# Reading a nanobody interface with a DUF5071 protein

The target, a DUF5071 domain-containing protein from Spirochaetota (possibly one domain of it): MELSKNEYPFYKPILKDLFEWIQDINWPVARYIVPLLIKSGKDVLPIVKEILDSTDDVWKYWTLTCVISEMPPDILKGLEPDLLRIKNNPTTSEIMEELPQIALELLEKI

The starting nanobody: DVQLVESGGGLVQAGGSLGLSCAASGTIRIIIIMGWYRQAPGKQREMVATSLIGGSTYYADSAKGRFTISRDNAKNTVYLQMNSLKPEDTAVYYCNYLAVTSGDELDNYWGQGTQVTVSS

The site was mostly helical, taking in target E7, F10, Y11, D17, L18, W21, R31, Y32, I33 and L36, along with loop residues such as P13, I14 and V29. It offered aromatic and aliphatic surface mixed with charges, and all three nanobody CDR loops reached it.

All structures and effects on binding here were computed, not measured. Residues are numbered sequentially along each chain, without an antibody numbering scheme. Every substitution was made in the nanobody, and each variant was compared with the working design, the best one up to that point.

## 1. L98I and L106F

For binding to the target, L98I with L106F was predicted to be harmful. Both CDR3 leucines had rested against target L36. Their replacements kept that contact and I98 also reached target Y11, but the nanobody shifted. The new shapes may have fitted less comfortably, though neither could be blamed individually.

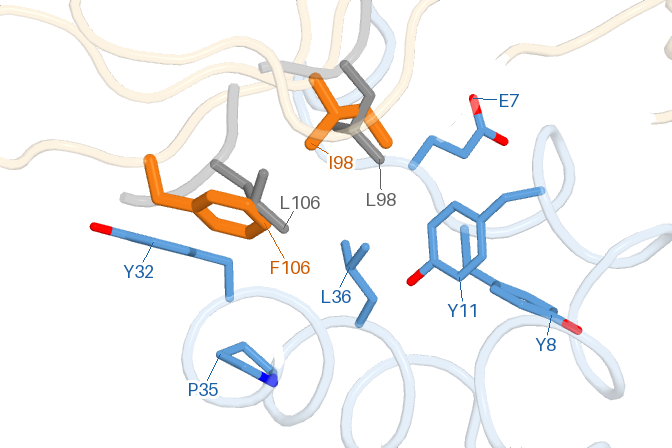
L98I and L106F near target Y11, Y32 and L36, with old side chains in gray, new ones in orange and target residues in blue. Each close-up shows one of several predicted models, with close polar atoms joined by dashes; only those that persist from model to model count as bonds in the text.

## 2. V100I

V100I was annotated as strongly affinity-reducing in the prediction. In CDR3, V100 had packed against target Y32, and with isoleucine the complex could no longer be placed reliably. Isoleucine adds only one carbon, so the result suggested very little spare room beside that ring.

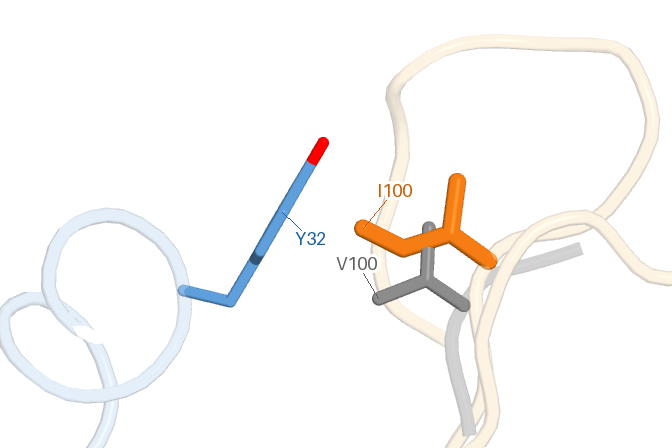
V100I beside target Y32.

## 3. R29K and G54R

The R29K and G54R variant was dropped, with weaker predicted binding. R29 in CDR1 had sat near the like-charged target R31, and G54 in CDR2 had only grazed target W21. No dependable binding arrangement emerged. Lysine would have preserved any repulsion, while arginine added bulk and charge at a flexible glycine; either could have mattered.

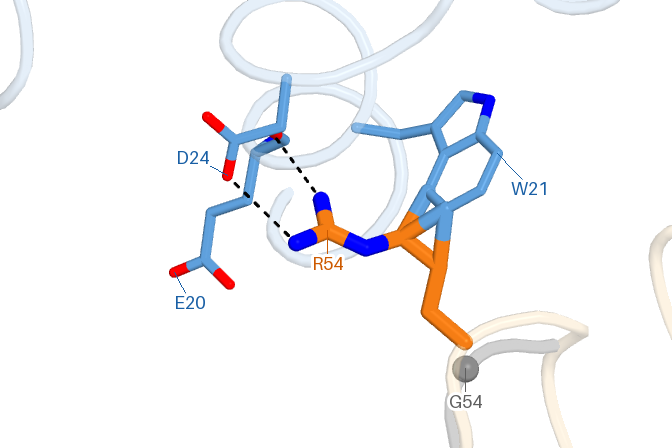
G54R near target E20, W21 and D24.

## 4. T50N and I53W

Together, T50N and I53W harmed predicted binding. In CDR2, T50 had made no lasting contact, and N50 merely brushed target F10 and I14. W53 still lay against target W21 and V29 but lacked the backbone hydrogen bond that I53 had made to W21. Although nanobody Y58 gained packing on target D17, the large ring may have seated the loop less well.

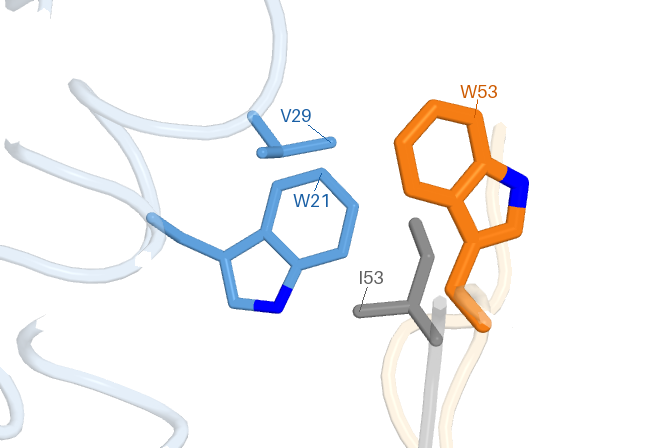
I53W beside target W21 and V29.

## 5. I30L and T50I

The computed verdict on I30L with T50I was affinity-neutral. L30 in CDR1 kept the contact with target Y32 and added V29. I50 reached target I14, where threonine had held nothing steadily, and nanobody D104 settled against target Y32. The extra contacts brought no evident benefit, and the starting sequence remained the working design.

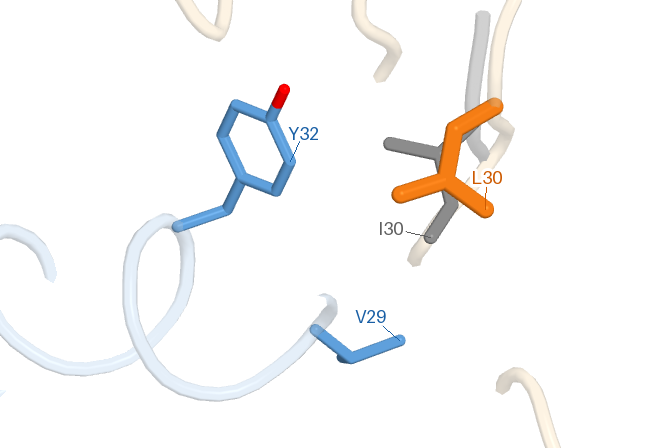
I30L near target V29 and Y32.

## 6. I30R and D104A

The I30R and D104A variant was rejected, with far weaker predicted binding. I30 had packed against target Y32, and D104 in CDR3 had formed a salt bridge with target R31. The variant had no reliable placement. Removing an acid while adding a base plausibly worked against that arginine, but the two effects were not separated.

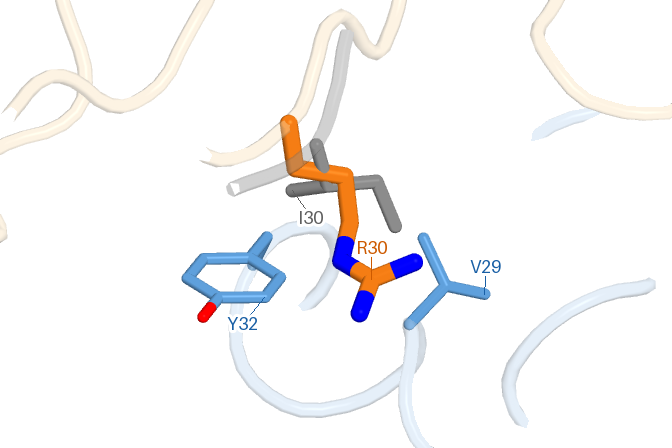
I30R near target V29 and Y32.

## 7. I33W

For binding to the target, I33W was predicted to be beneficial, and it entered the working design. This CDR1 isoleucine had touched only target I14, whereas tryptophan spanned Y11, I14, L18 and L36. The nanobody shifted, bringing its framework M47 onto target P13 and I14, and its L106 onto target Y32. The broad indole ring appeared to cover a hydrophobic patch that isoleucine had left largely unused.

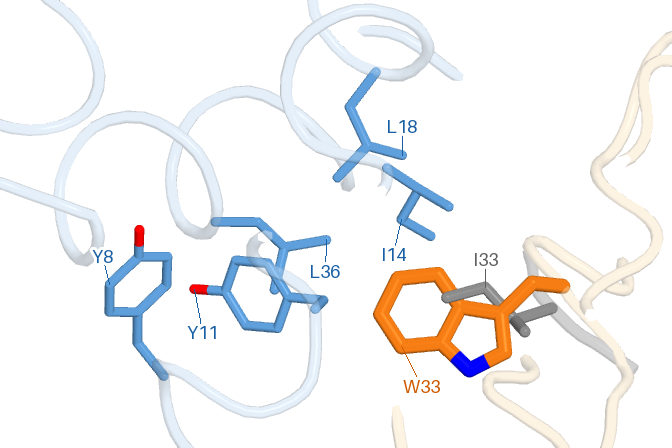
I33W among target Y8, Y11, I14, L18 and L36.

## 8. I53L and Y58L

I53L with Y58L was called affinity-reducing in the model. L53 retained target W21 and V29. Y58, also in CDR2, had covered target P13 and I14, but leucine kept only I14, and nanobody M47 lost its own contact with I14. New packing on target F10 and D17 did not compensate. Aromatic rings often stack well on proline, making the lost P13 contact a plausible cause.

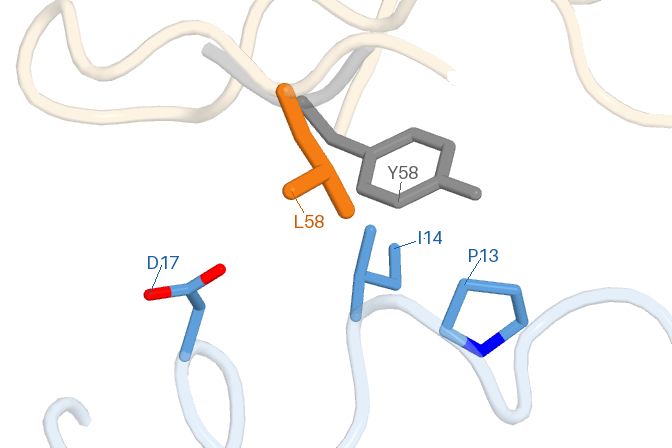
Y58L near target P13, I14 and D17.

## 9. I53T

The I53T variant showed no predicted gain or loss and was not retained. Threonine packed against target W21 and V29 as isoleucine had, and the backbone hydrogen bond to W21, missing from the working design, reappeared. Nanobody I32 also packed against target I33. A smaller, partly polar side chain seemed adequate at position 53.

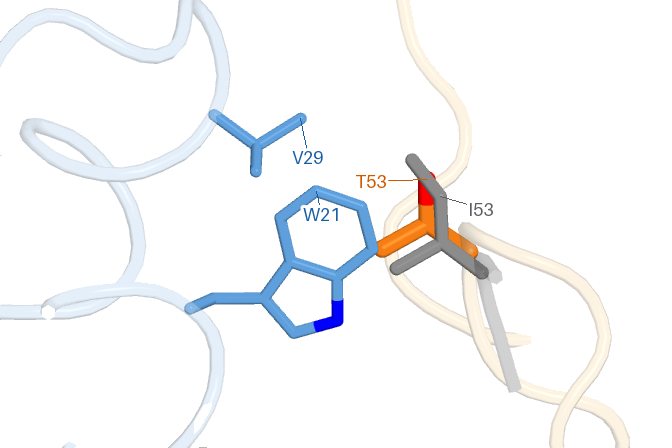
I53T beside target W21 and V29.

## 10. G54D and Y58D

G54D with Y58D was very harmful to predicted binding. G54 had skimmed target W21, and Y58 had covered target P13 and I14. With both aspartates, no convincing complex formed in the model. Replacing a ring with a charge on nonpolar surface was probably costly, and the nearby acidic target D17 may have repelled the added acids.

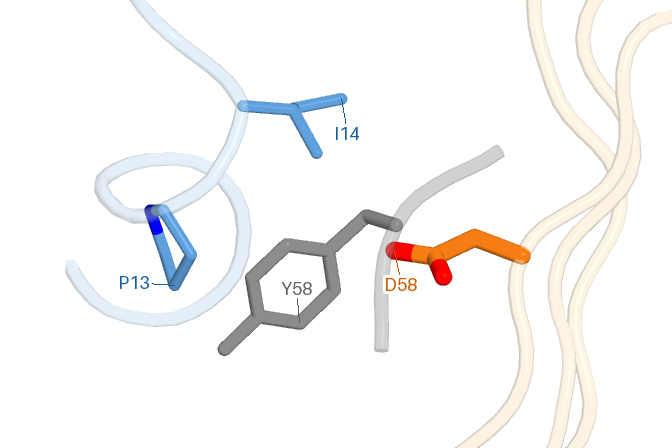
Y58D near target P13 and I14.

## 11. I32T and I53F

The predicted label for I32T with I53F was affinity-reducing. Nanobody I32 in CDR1 had lightly touched target V29, Y32 and I33, while threonine packed on V29 alone. F53 kept target W21 but lost V29. As with tryptophan, an aromatic at 53 accompanied a decline, though each came with a second substitution.

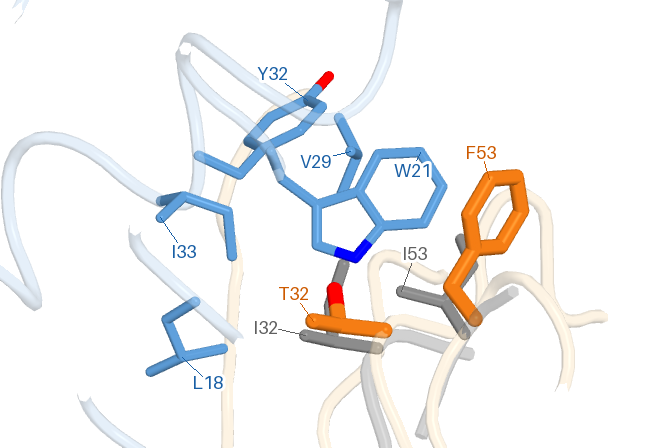
I32T and I53F near target L18, W21, V29, Y32 and I33.

## 12. L52F and D104Y

The L52F and D104Y variant was set aside for weaker predicted binding. In CDR2, F52 kept leucine's contact with target I14 and added D17. D104 had made a salt bridge to target R31 and had both hydrogen-bonded to and packed against target Y32; tyrosine only grazed Y32. Losing those polar interactions was a likely cost, though F52 could also have contributed.

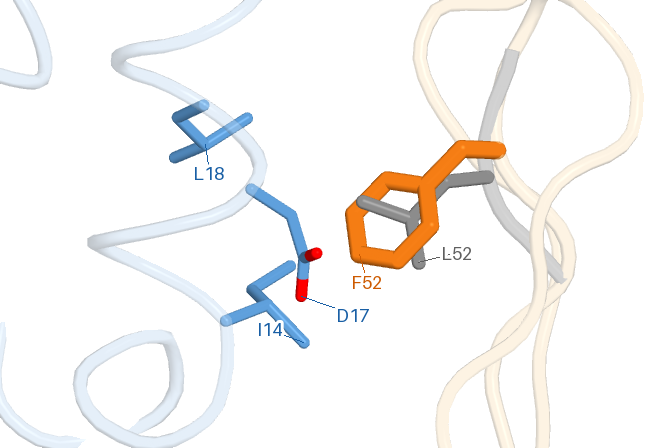
L52F near target I14, D17 and L18.

## 13. L52I and D107M

L52I with D107M benefited predicted binding, and both were carried forward. I52 added target D17 to the existing I14 contact. In CDR3, M107 reached target M1, where aspartate had lacked a steady partner. Nanobody I53 regained its backbone hydrogen bond to target W21, and nanobody N108 met target L3, although nanobody R29 again approached the like-charged target R31. Better packing in either loop could have explained the gain.

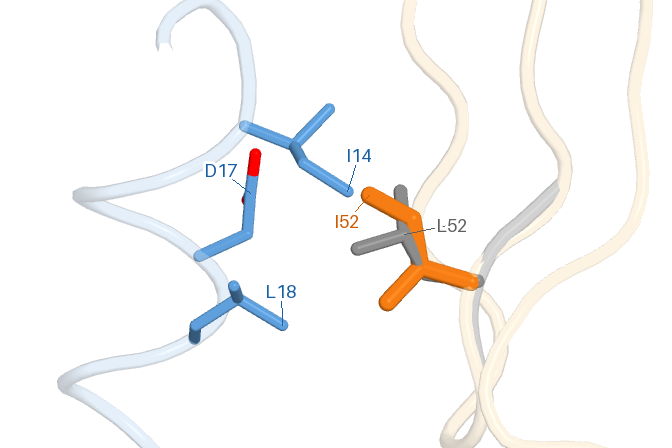
L52I near target I14, D17 and L18.

## 14. L98V

L98V was annotated as affinity-enhancing in the prediction and joined the working design. Leucine had packed against target L36, whereas valine met F10. Nanobody I32 gained packing on target I33, while nanobody R29 lost a hydrogen bond to target Y32. With W33 already reaching target L36, a shorter side chain may have eased crowding. Isoleucine had been tried here only alongside L106F and before I33W, so it offered no direct comparison.

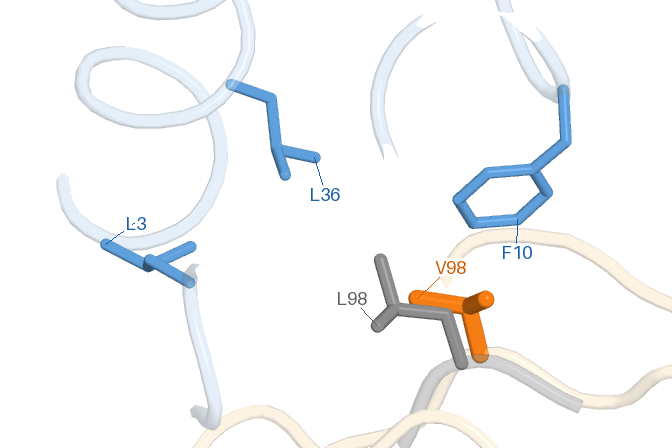
L98V near target L3, F10 and L36.

## 15. I52R

The I52R variant was discarded, as its predicted binding was much weaker. I52 had packed against target I14 and D17, and arginine left the nanobody without a trustworthy position. A salt bridge to D17 might have seemed possible, but a long, charged side chain apparently could not replace compact packing beside I14.

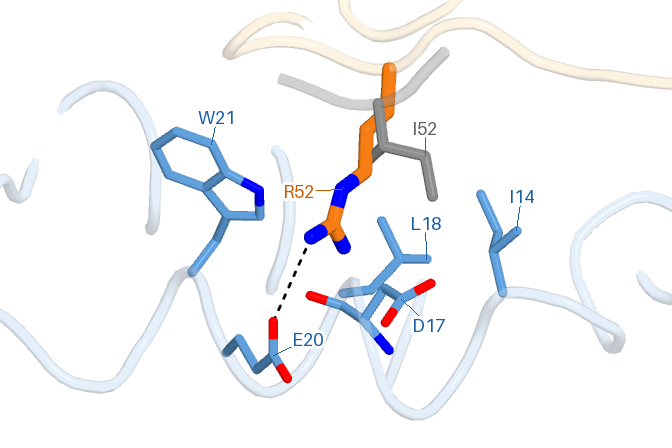
I52R near target I14, D17, L18, E20 and W21.

## 16. I53L

For predicted binding, I53L was inconsequential, so isoleucine stayed. Leucine preserved the packing on target W21 and V29 and the backbone hydrogen bond. The nanobody shifted: its I30 met target Y32, while its W33 and framework Y37 gained target P9 and lost L36 and F10, respectively. This tolerance pointed to Y58L as the likelier liability in variant 8, although the working design had since changed.

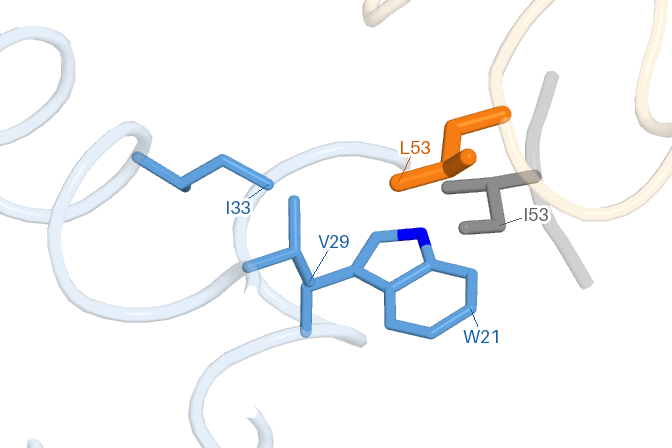
I53L near target W21, V29 and I33.

## 17. I52F

The computed call on I52F was affinity-reducing, and it was not kept. Phenylalanine retained target I14 and D17 and added L18, but neighboring nanobody I53 lost its backbone hydrogen bond to target W21. The ring may have nudged CDR2 out of position, at a cost greater than its extra packing was worth.

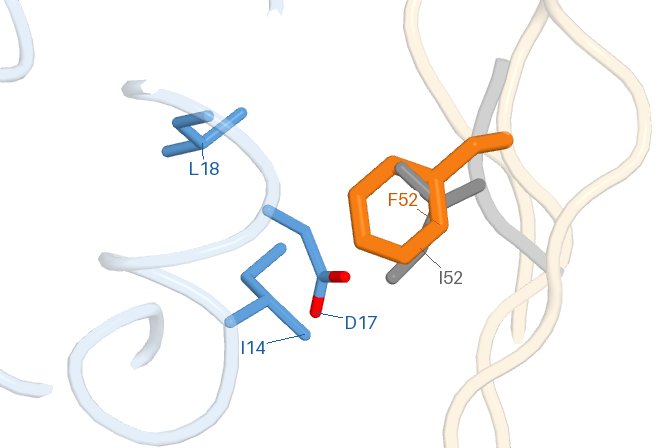
I52F near target I14, D17 and L18.

## The final design and the target's preferences

The best design overall was variant 14: DVQLVESGGGLVQAGGSLGLSCAASGTIRIIIWMGWYRQAPGKQREMVATSIIGGSTYYADSAKGRFTISRDNAKNTVYLQMNSLKPEDTAVYYCNYVAVTSGDELMNYWGQGTQVTVSS

It carried I33W, L52I, L98V and D107M. Its predicted binding was far better than that of the start, with moderate confidence in the modelled interface.

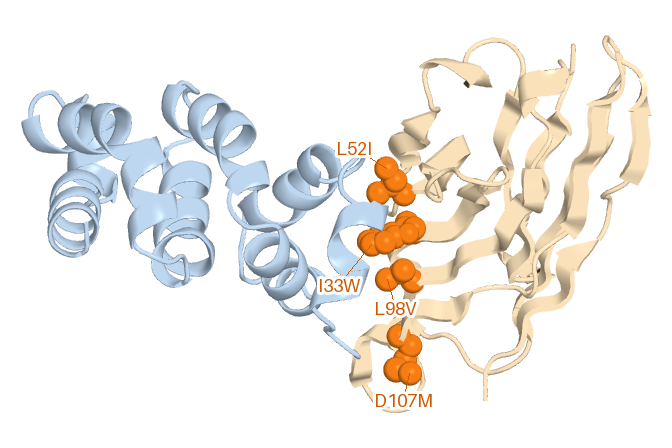
The final complex, with the target in pale blue, the nanobody in pale orange and side chains that differ from the start as orange spheres.

The predictions favored a large aromatic at nanobody position 33, covering target F10, Y11, I14, L18 and L36. Around it they favored compact hydrophobic side chains: I52 against target I14 and D17, V98 against target F10, and V100 against target Y32. Position 53 accepted isoleucine, leucine or threonine beside target W21 and V29.

Paired substitutions gave less direct support for keeping nanobody Y58 over target P13 and I14, and an acid at 104 facing target R31 and Y32. M107 was never tested alone and made no steady contact in the final model. Nanobody L106 lay against target L36, N108 hydrogen-bonded to target E7, and framework Y37, M47 and W110 completed the surface around target F10, P13 and I14.

The predictions argued against arginine or phenylalanine at nanobody position 52 and against even slightly more bulk at 100. More tentatively, they disfavored aromatics at 53, charges at 54 or 58, and losing the acid at 104. Added contacts alone were a poor guide: extra size appeared to pay only where the target had room for it.